Client: The target is a Peptidase S24/S26A/S26B/S26C domain-containing protein from unclassified Elusimicrobiota, possibly just one domain of it.

Target sequence: MFVASEDYNDVGLKLDDRLIKRPAATFFLRAAGSEPDADIKDGDLLIVDRAEPPAPGKVIVAVVHGEMLTRRLPPGWREDDGLEVWGVVTFVIRAP

Starting antibody Fv, numbered sequentially along each chain: VH: DVQLQESGPGLVKPSQSLSLTCTVTGYSITSKYGWNWIRQFPGNELEWMGYISYSGKIYYNPSLKSRISITRDTSKNQFFLQLNPVTTEDTATYYCARGVVTTMFLQYWGQGTLVTVSA VL: DIKMTQSPSLMSASPGEKVTMTCSASSSVQFIYWYQQKPRSSPKPWIYLTSKLASGVPARFSGSGSGTSYSLTISSMEAEDAATYYCQQATSYSSTFGAGTKLEIK

The predicted pose of the binder on its target:
């Protein structure tokens, strides 16, 4: 199911404009390994915004003992949980 | 220093309820971390059963979800396991453990308590 | 759930031998943990985040792997290394263990 719009017909679509809220705080990471509770699969391209505030239910990149990993923050999560949040995953790009 | 100690009956009859207490000293169970139950069967296989987080949220192993209950008493700094009903297949050594909530690394373990389920 | 398969279930090694045991995940994971357990004791944290040694673990131990395939290696077997080793994977909300590898000294 697809609905074409004049935005796609008349001007070049710039994904940066659609996907990147804060370019200076946005990074692209390749997922290594899967995290099913976050719907992240091995090889996914992650758009990560380091200025986006973490909150329960959001998917984040955490730093644990110098290693980056992805996790979904649980219900009831609080910022003082001892988890170092590097950034919030705002989009996942996956080739079928 | 953080210590966890399991307690409860060592013998339970089939179709009854298994109830265990973990008493935690040296750290408040409401401050941080996940407060886990793990069991080890006679063949030495380990099974993560579930945890209650510092904020009171509960997570269960799906294989046990219909029979397991994890609760806590924050005034006594204790958390509890109830498994109901039990069969002889629930015979195991039961451990409580403190784990990191988001990574599930089980840092501190109790010494374990054997629970035998037999008629 | 992600099934963890450890191989072999039982092995033995002479002092000084290199020991390698494996842990396979039924689908790709980000990392694993390893625990050491001796008789009449609870499991002890041994290796975390695939390759980082827990406090007090001798440098002869190492961990490696990615995706679905992981290993624990002892560069030179010592008698105190005889134990059962368990691997563990964890998602944000749940976890599973392998069935263990029992390592005996010859």
């Amino acid at each position: 199911m697809f609905v074409a719009s004049e935005d796609y017909n008349d001007v070049g679509l710039k994904l940066d404009d659609r996907l990147i809220k804060r370019p200076a705080a946005t990074f692209f990471l390749r997922a290594a390994g899967s995290e099913p509770d976050a719907d992240i699969k091995d090889g996914d391209l992650l758009i990560v915004d380091r200025a986006e505030p973490p909150a329960p239910g959001k998917v984040i990149v955490a730093v644990v003992h110098g290693e980056m990993l992805t996790r979904r923050l649980p219900p009831g999560w609080r910022e003082d949980d001892g988890l170092e949040v590097w950034g919030v995953v705002t989009f996942v790009i996956r080739a079928p | 220093d953080v210590q966890l100690q399991e307690s409860g009956p060592g013998l339970v009859k089939p179709s009854q309820s298994l109830s265990l207490t973990c008493t935690v000293t040296g750290y408040s169970i409401t401050s941080k971390y996940g407060w886990n139950w793990i069991r080890q069967f006679p063949g030495n296989e380990l099974e993560w059963m579930g945890y209650i987080s510092y904020s009171g949220k509960i997570y269960y192993n799906p294989s046990l979800k219909s029979r397991i209950s994890i609760t806590r008493d924050t005034s006594k700094n204790q958390f509890f396991l109830q498994l109901n009903p039990v069969t002889t297949e629930d015979t195991a050594t039961y451990y409580c453990a403190r784990g990191v909530v988001t990574t599930m690394f089980l840092q501190y373990w109790g010494q374990g308590t054997l629970v035998t389920v037999s008629a | 759930d992600i099934k963890m398969t450890q191989s072999p279930s039982l092995m033995s090694a002479s002092p000084g031998e290199k020991v390698t045991m494996t842990c396979s995940a039924s689908s790709s994971v980000q990392f694993i943990y390893w625990y050491q357990q001796k008789p009449r004791s609870s499991p002890k944290p041994w290796i975390y985040l695939t390759s980082k040694l827990a406090s007090g673990v001798p440098a002869r131990f190492s961990g490696s792997g990615s995706g679905t395939s992981y290993s624990l290696t002892i560069s030179s077997m010592e008698a105190e290394d005889a134990a059962t080793y368990y691997c563990q994977q964890a998602t944000s909300y749940s976890s599973t263990f392998g069935a263990g590898t029992k390592l005996e000294i010859k």

Consultant: All structures here are computed, and each effect on binding is judged from those predicted complexes rather than measured.

Client: The first trial is L:Q30Y, in light-chain CDR-L1. What happens?

Consultant: It is predicted to be strongly deleterious. L:Gln30 rests on the target's Gly33 and hydrogen-bonds to Thr70 (residues without H: or L: are always the target's). Tyrosine yields no reliable pose, perhaps because a rigid ring cannot replace that flexible amide.

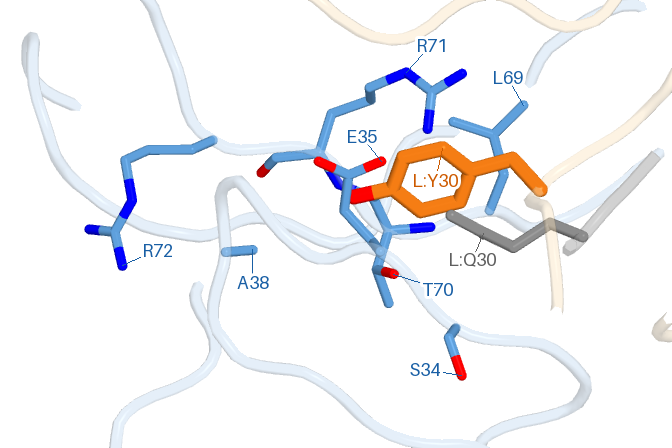
L:Q30Y is overlaid on the parent pose near target Ser34, Thr70 and Arg71, with the old side chain gray, the new one orange and target residues blue. Each close-up shows one of several predicted models, with close polar atoms joined by dashes; only those that persist from model to model count as bonds in the text.

Client: What about its neighbor, L:V29I?

Consultant: The prediction is neutral. Valine only grazes Gly33 and Ser34, and isoleucine is similarly peripheral while also brushing Ala32. The parent sequence stays unchanged.

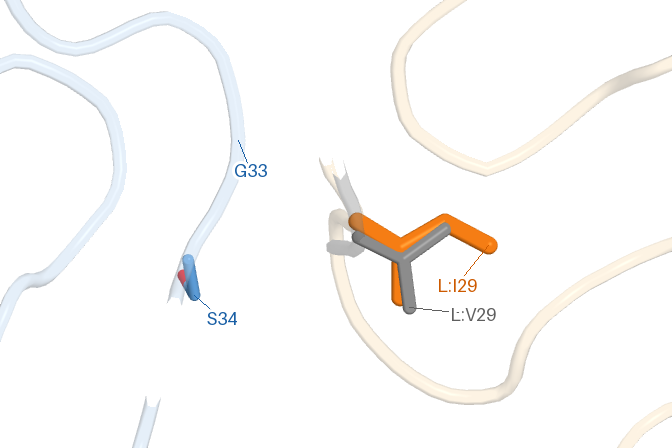
L:V29I is shown with target Gly33 and Ser34.

Client: And L:S28R, in the same loop?

Consultant: That swap is predicted to be highly deleterious. L:Ser28 makes a backbone-to-backbone hydrogen bond with Ser34, whereas the arginine variant has no dependable placement. Such a close approach may leave little room for a long side chain.

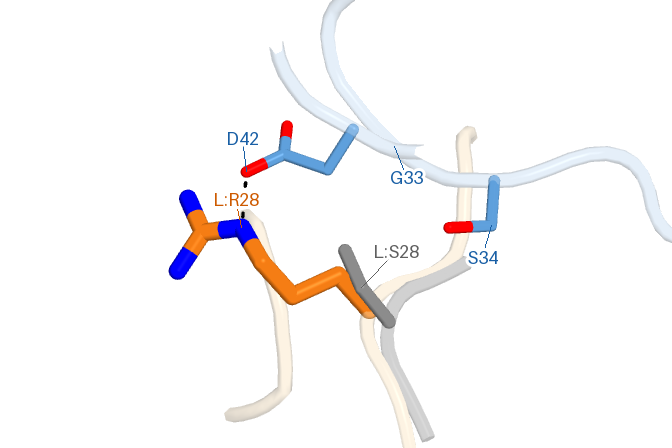
L:S28R is shown with target Gly33, Ser34 and Asp42.

Client: How does H:T102S fare in CDR-H3?

Consultant: It is predicted to be deleterious. H:Thr102 bonds to Arg71 through its own backbone and packs against Leu83. Serine keeps the hydroxyl but leaves the pose uncertain, suggesting that threonine's methyl group matters.

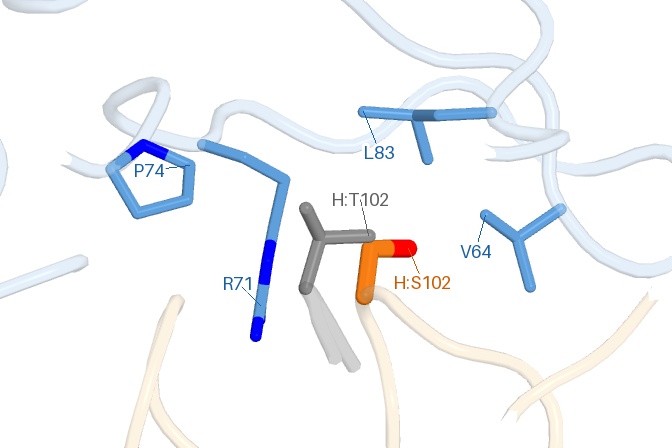
H:T102S is shown with target Val64, Arg71, Pro74 and Leu83.

Client: What does H:T102I do there?

Consultant: Isoleucine is predicted to be beneficial, and it enters the parent sequence. It keeps the backbone bond and the Leu83 contact while adding packing on Arg71. A larger branched hydrocarbon plausibly suits leucine and the nonpolar stem of arginine. Elsewhere, H:Thr30 and H:Ser55 gain bonds to Arg78 and Gly76 respectively, while L:Tyr93 loses its bond to Leu73.

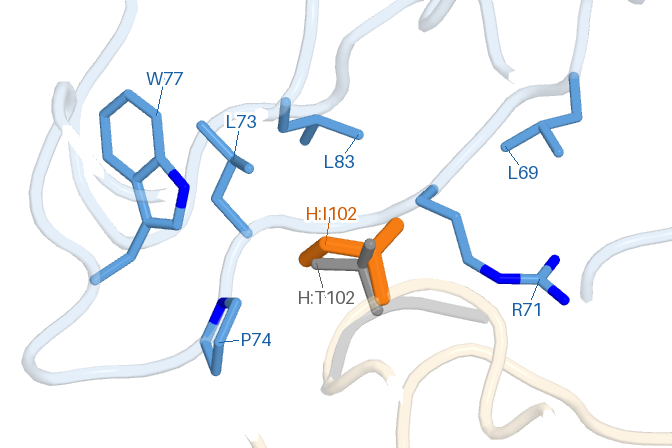
H:T102I is shown with target Leu69, Arg71, Trp77 and Leu83.

Client: What follows from L:Y93G in CDR-L3?

Consultant: A strongly deleterious effect is predicted. L:Tyr93 lies against Asp37, Arg72 and Pro74, and its backbone bonds to Asp37. With glycine, no trustworthy pose emerges, probably because the ring's broad packing surface is gone and the loop is looser.

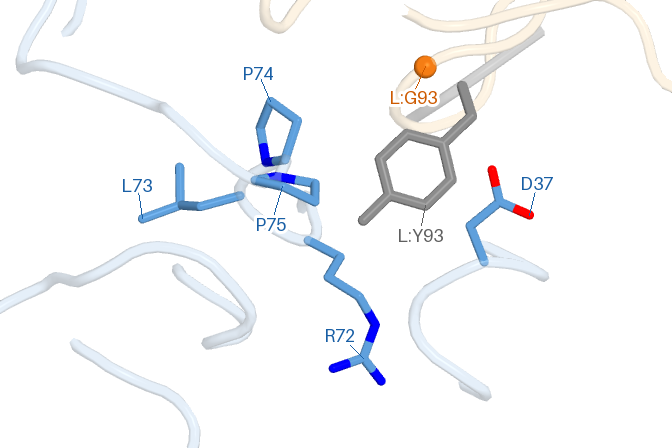
L:Y93G is shown with target Asp37, Arg72 and Pro74.

Client: How about H:S55V in CDR-H2?

Consultant: This one is predicted to be neutral, so serine stays. H:Ser55 touches Gly76 and hydrogen-bonds to its backbone. Valine gives up that bond but packs on both Gly76 and Arg78, which may be an even trade.

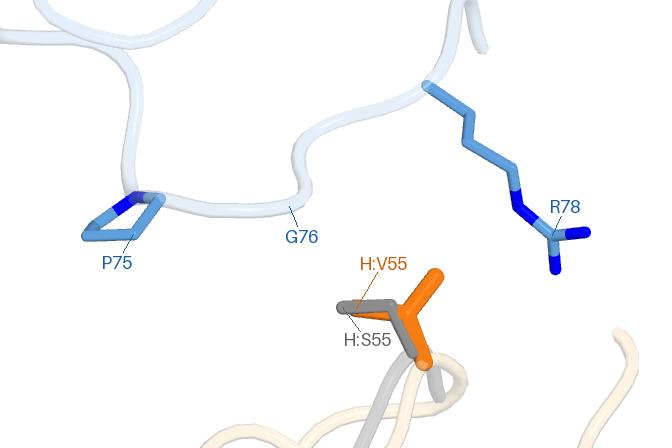
H:S55V is shown with target Pro75, Gly76 and Arg78.

Client: And L:S92N, back in CDR-L3?

Consultant: It is predicted to be severely deleterious. L:Ser92 bonds through its backbone to Glu35 and Asp37, and through its hydroxyl to Glu35 and the Arg72 backbone. Asparagine is also polar, yet gives no reliable pose. The network may fit only a very small side chain.

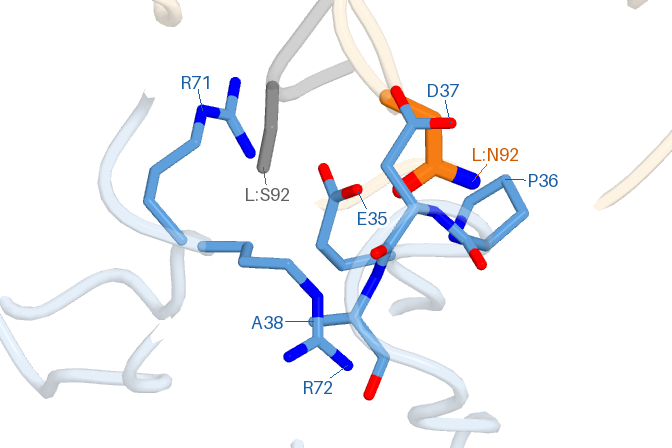
L:S92N is overlaid on the parent pose near target Glu35, Asp37 and Arg72.

Client: What is the effect of L:K52L in CDR-L2?

Consultant: The swap is predicted to be deleterious. L:Lys52 forms a salt bridge with Glu67, bonds to the His65 backbone and packs on both residues. Leucine retains only the His65 packing. L:Gln30 gains a bond to Arg71, but that apparently cannot offset losing the charged amine.

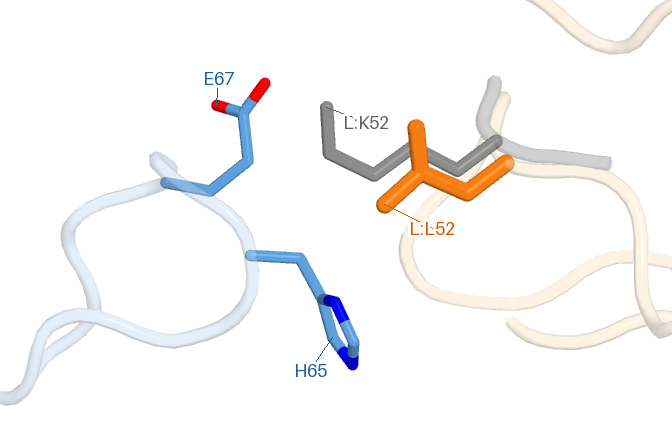
L:K52L is shown with target His65 and Glu67.

Client: Suppose we make H:I102N?

Consultant: Asparagine is predicted to be deleterious. The backbone bond to Arg71 and the packing on Arg71 and Leu83 disappear, leaving faint contact with Asp80 and Gly82. H:Ser55 also loses its Gly76 bond. Together with serine and isoleucine, this suggests a preference for branched, nonpolar bulk.

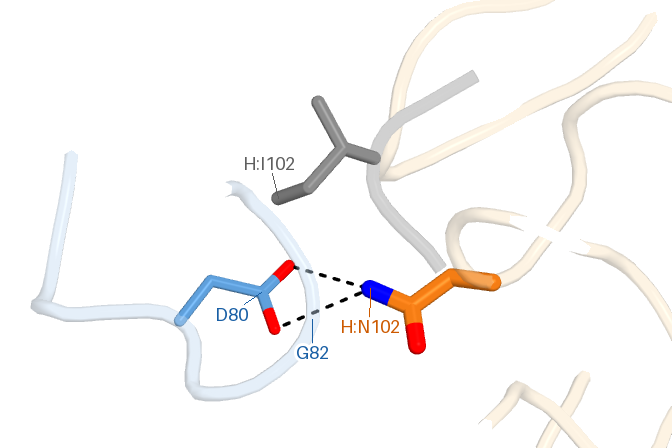
H:I102N is shown near target Asp80 and Gly82, with the parent binder overlaid on the variant's pose.

Client: What about L:Y93R?

Consultant: The predicted effect is strongly deleterious. Tyrosine's contacts with Asp37, Arg72 and Pro74 give way to an uncertain pose. Arginine could in principle pair with Asp37, but it would also sit near Arg72. Since glycine fares poorly too, the aromatic ring is likely what counts.

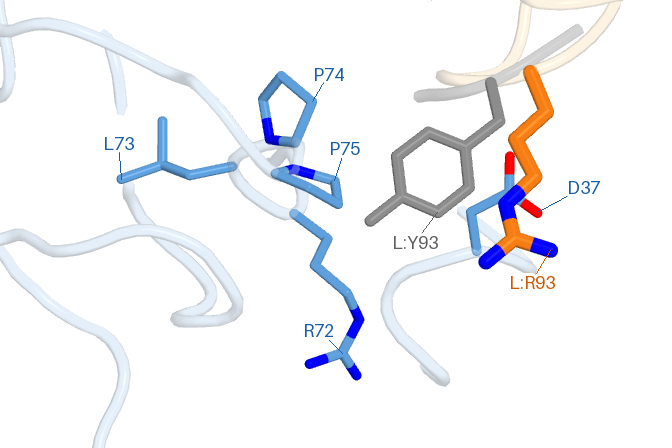
L:Y93R is shown with target Asp37, Arg72 and Pro74.

Client: How does H:S53N in CDR-H2 turn out?

Consultant: It is predicted to be beneficial and joins H:T102I in the parent sequence. Serine has no consistent target contact, while asparagine just reaches Pro74 and Pro75. Elsewhere, L:Gln30 gains packing on Thr70 and L:Phe31 loses it on Arg71. These small shifts do not clearly explain the gain.

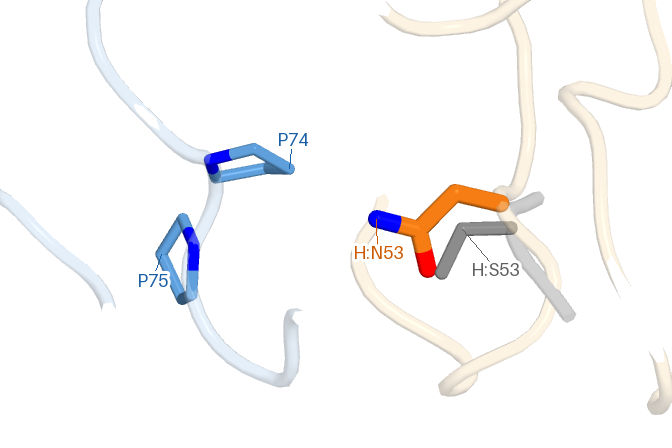
H:S53N is shown with target Pro74 and Pro75.

Client: And H:Y59I, further along that loop?

Consultant: That swap is predicted to be strongly beneficial, and the parent sequence takes it on. Tyrosine skims Pro74 and Pro75, and isoleucine skims only Pro75, so the effect is probably indirect. New hydrogen bonds join H:Asn53 to the Pro75 backbone, H:Ser55 to Arg78, and L:Gln30 to the Ser34 backbone, although those from H:Thr30 to Arg78 and L:Tyr48 to His65 go. Removing the ring may let CDR-H2 settle more favorably.

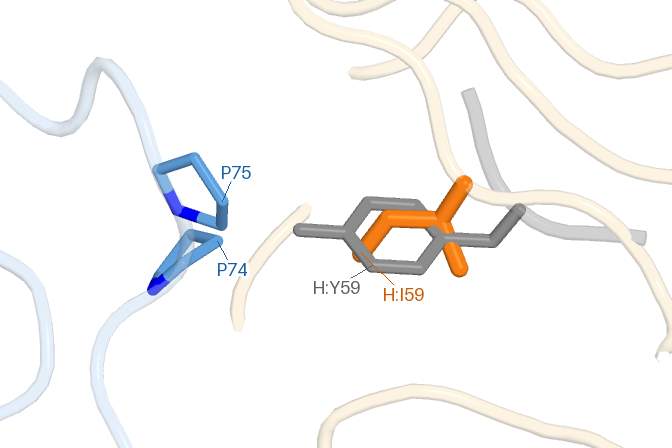
H:Y59I is shown with target Pro74 and Pro75.

Client: What happens with L:S92E?

Consultant: Glutamate is predicted to be highly deleterious. Serine's network with Glu35, Asp37 and Arg72 vanishes, and the antibody adopts a different pose, with L:Glu92 forming a salt bridge to Arg71 and touching Leu83. Like asparagine, it may be too large for the original site, and its charge would also face acidic neighbors there.

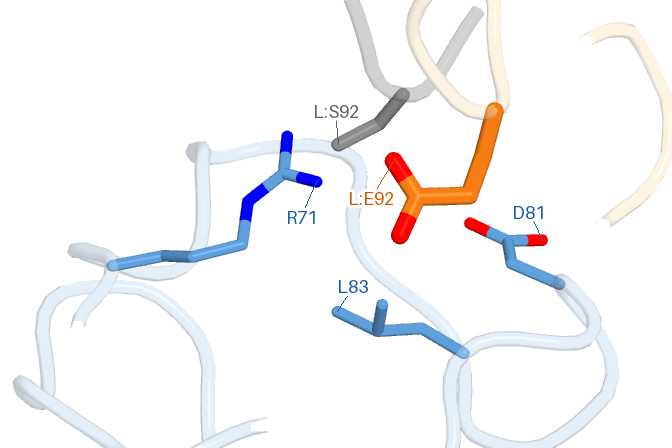
L:S92E is shown near target Arg71, Asp81 and Leu83, with the parent binder overlaid on the variant's pose.

Client: What about the framework swap L:Y48V?

Consultant: It is predicted to be neutral and is not carried forward. L:Tyr48 leans on His65, while valine makes no lasting contact. H:Ile102 picks up Pro74 and the CDR-L1 contacts rearrange, so the ring's contribution seems small or easily replaced.

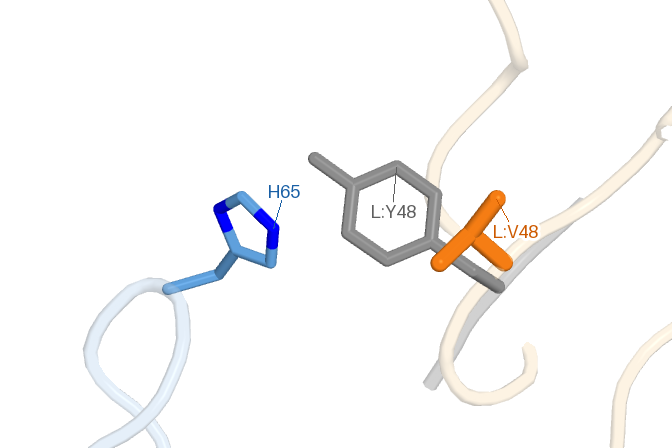
L:Y48V is shown with target His65.

Client: How does H:K32F do in CDR-H1?

Consultant: The prediction is strongly deleterious. H:Lys32 hydrogen-bonds to the Asp81 backbone, whereas phenylalanine merely packs on that residue. The bonds from H:Ser55 to Arg78 and L:Ser28 to Asp42 also go, despite some new contacts elsewhere. An amine probably suits this acidic patch better than a nonpolar ring.

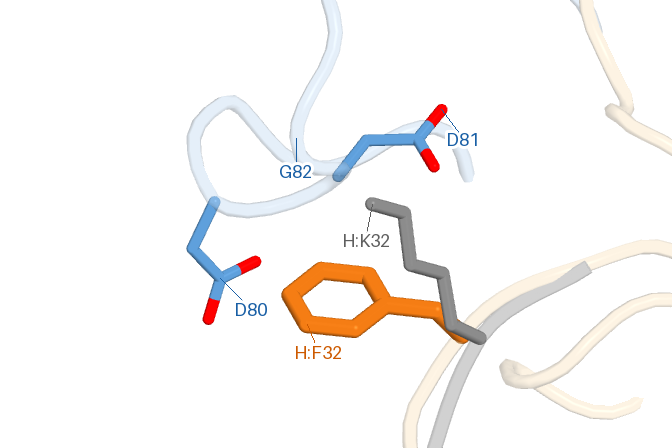
H:K32F is shown with target Asp80, Asp81 and Gly82.

Client: And H:Y54K in CDR-H2?

Consultant: It is predicted to be severely deleterious. H:Tyr54 packs on Arg78 and Asp81, bonding to the former's backbone and to the latter's side chain. Lysine substitutes salt bridges with Asp80 and Asp81, while H:Ser55 loses its Gly76 packing and Arg78 bond. Charge pairing apparently cannot replace a ring that both packs and hydrogen-bonds.

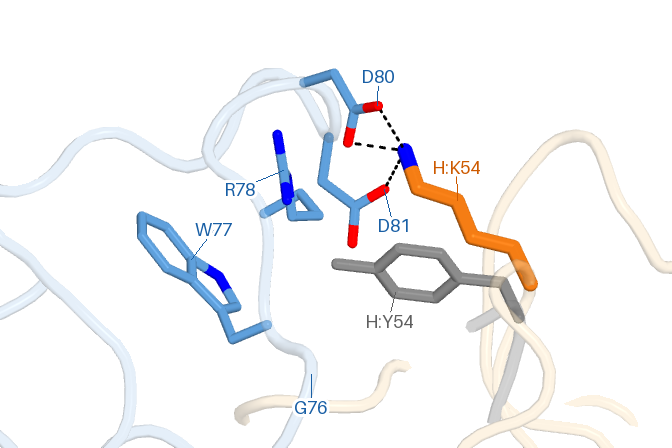
H:Y54K is shown with target Arg78, Asp80 and Asp81.

Client: What does L:V29L do in CDR-L1?

Consultant: Leucine is predicted to be neutral, so valine remains. Both only brush Ala32, Gly33 and Ser34. As with isoleucine, a modest change in hydrophobic shape seems to matter little here.

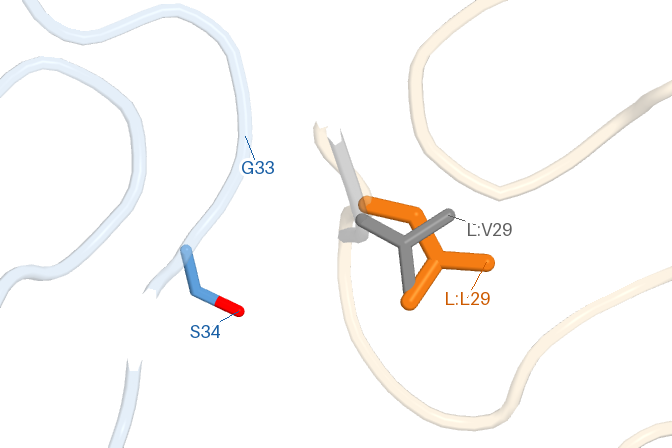
L:V29L is shown with target Gly33 and Ser34.

Client: Which design is best overall?

Consultant: The one carrying H:T102I, H:S53N and H:Y59I. It is predicted to be far better than the start, with a confidently modelled interface.

Its sequence is: VH: DVQLQESGPGLVKPSQSLSLTCTVTGYSITSKYGWNWIRQFPGNELEWMGYINYSGKIIYNPSLKSRISITRDTSKNQFFLQLNPVTTEDTATYYCARGVVITMFLQYWGQGTLVTVSA VL: DIKMTQSPSLMSASPGEKVTMTCSASSSVQFIYWYQQKPRSSPKPWIYLTSKLASGVPARFSGSGSGTSYSLTISSMEAEDAATYYCQQATSYSSTFGAGTKLEIK

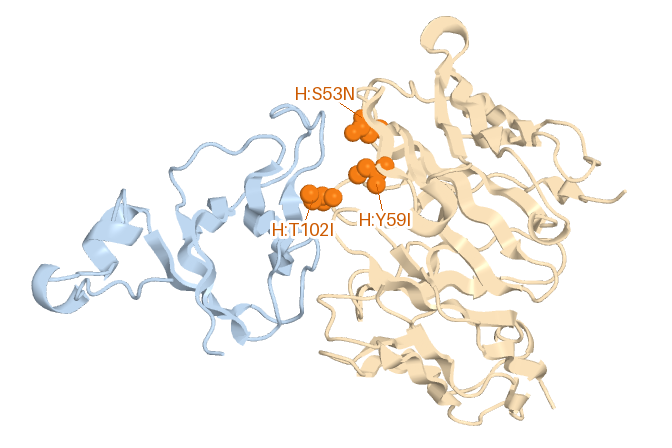
The whole final complex shows the target in pale blue, the binder in pale orange and the side chains that differ from the start as orange spheres.

Client: So what does this target want from a binder?

Consultant: On the light chain, the predictions favor a small serine at L:92 among Glu35, Asp37 and Arg72, and tyrosine at L:93 against Arg72 and Pro74. They also favor serine at L:28 beside Ser34, glutamine at L:30 by Thr70, and lysine at L:52 for Glu67.

On the heavy chain, they favor branched hydrophobic bulk at H:102 against Arg71 and Leu83, lysine at H:32 by Asp81, and tyrosine at H:54 across Arg78 and Asp81. Near Pro75, they prefer asparagine at H:53 and isoleucine over tyrosine at H:59. L:29, L:48 and H:55 tolerate the swaps tried.

The predictions argue against enlarging L:28, L:30 or L:92, removing the rings at L:93 or H:54, making either lysine nonpolar, or putting a small polar residue at H:102. They also caution against trading an established network of packing and hydrogen bonds for a new salt bridge.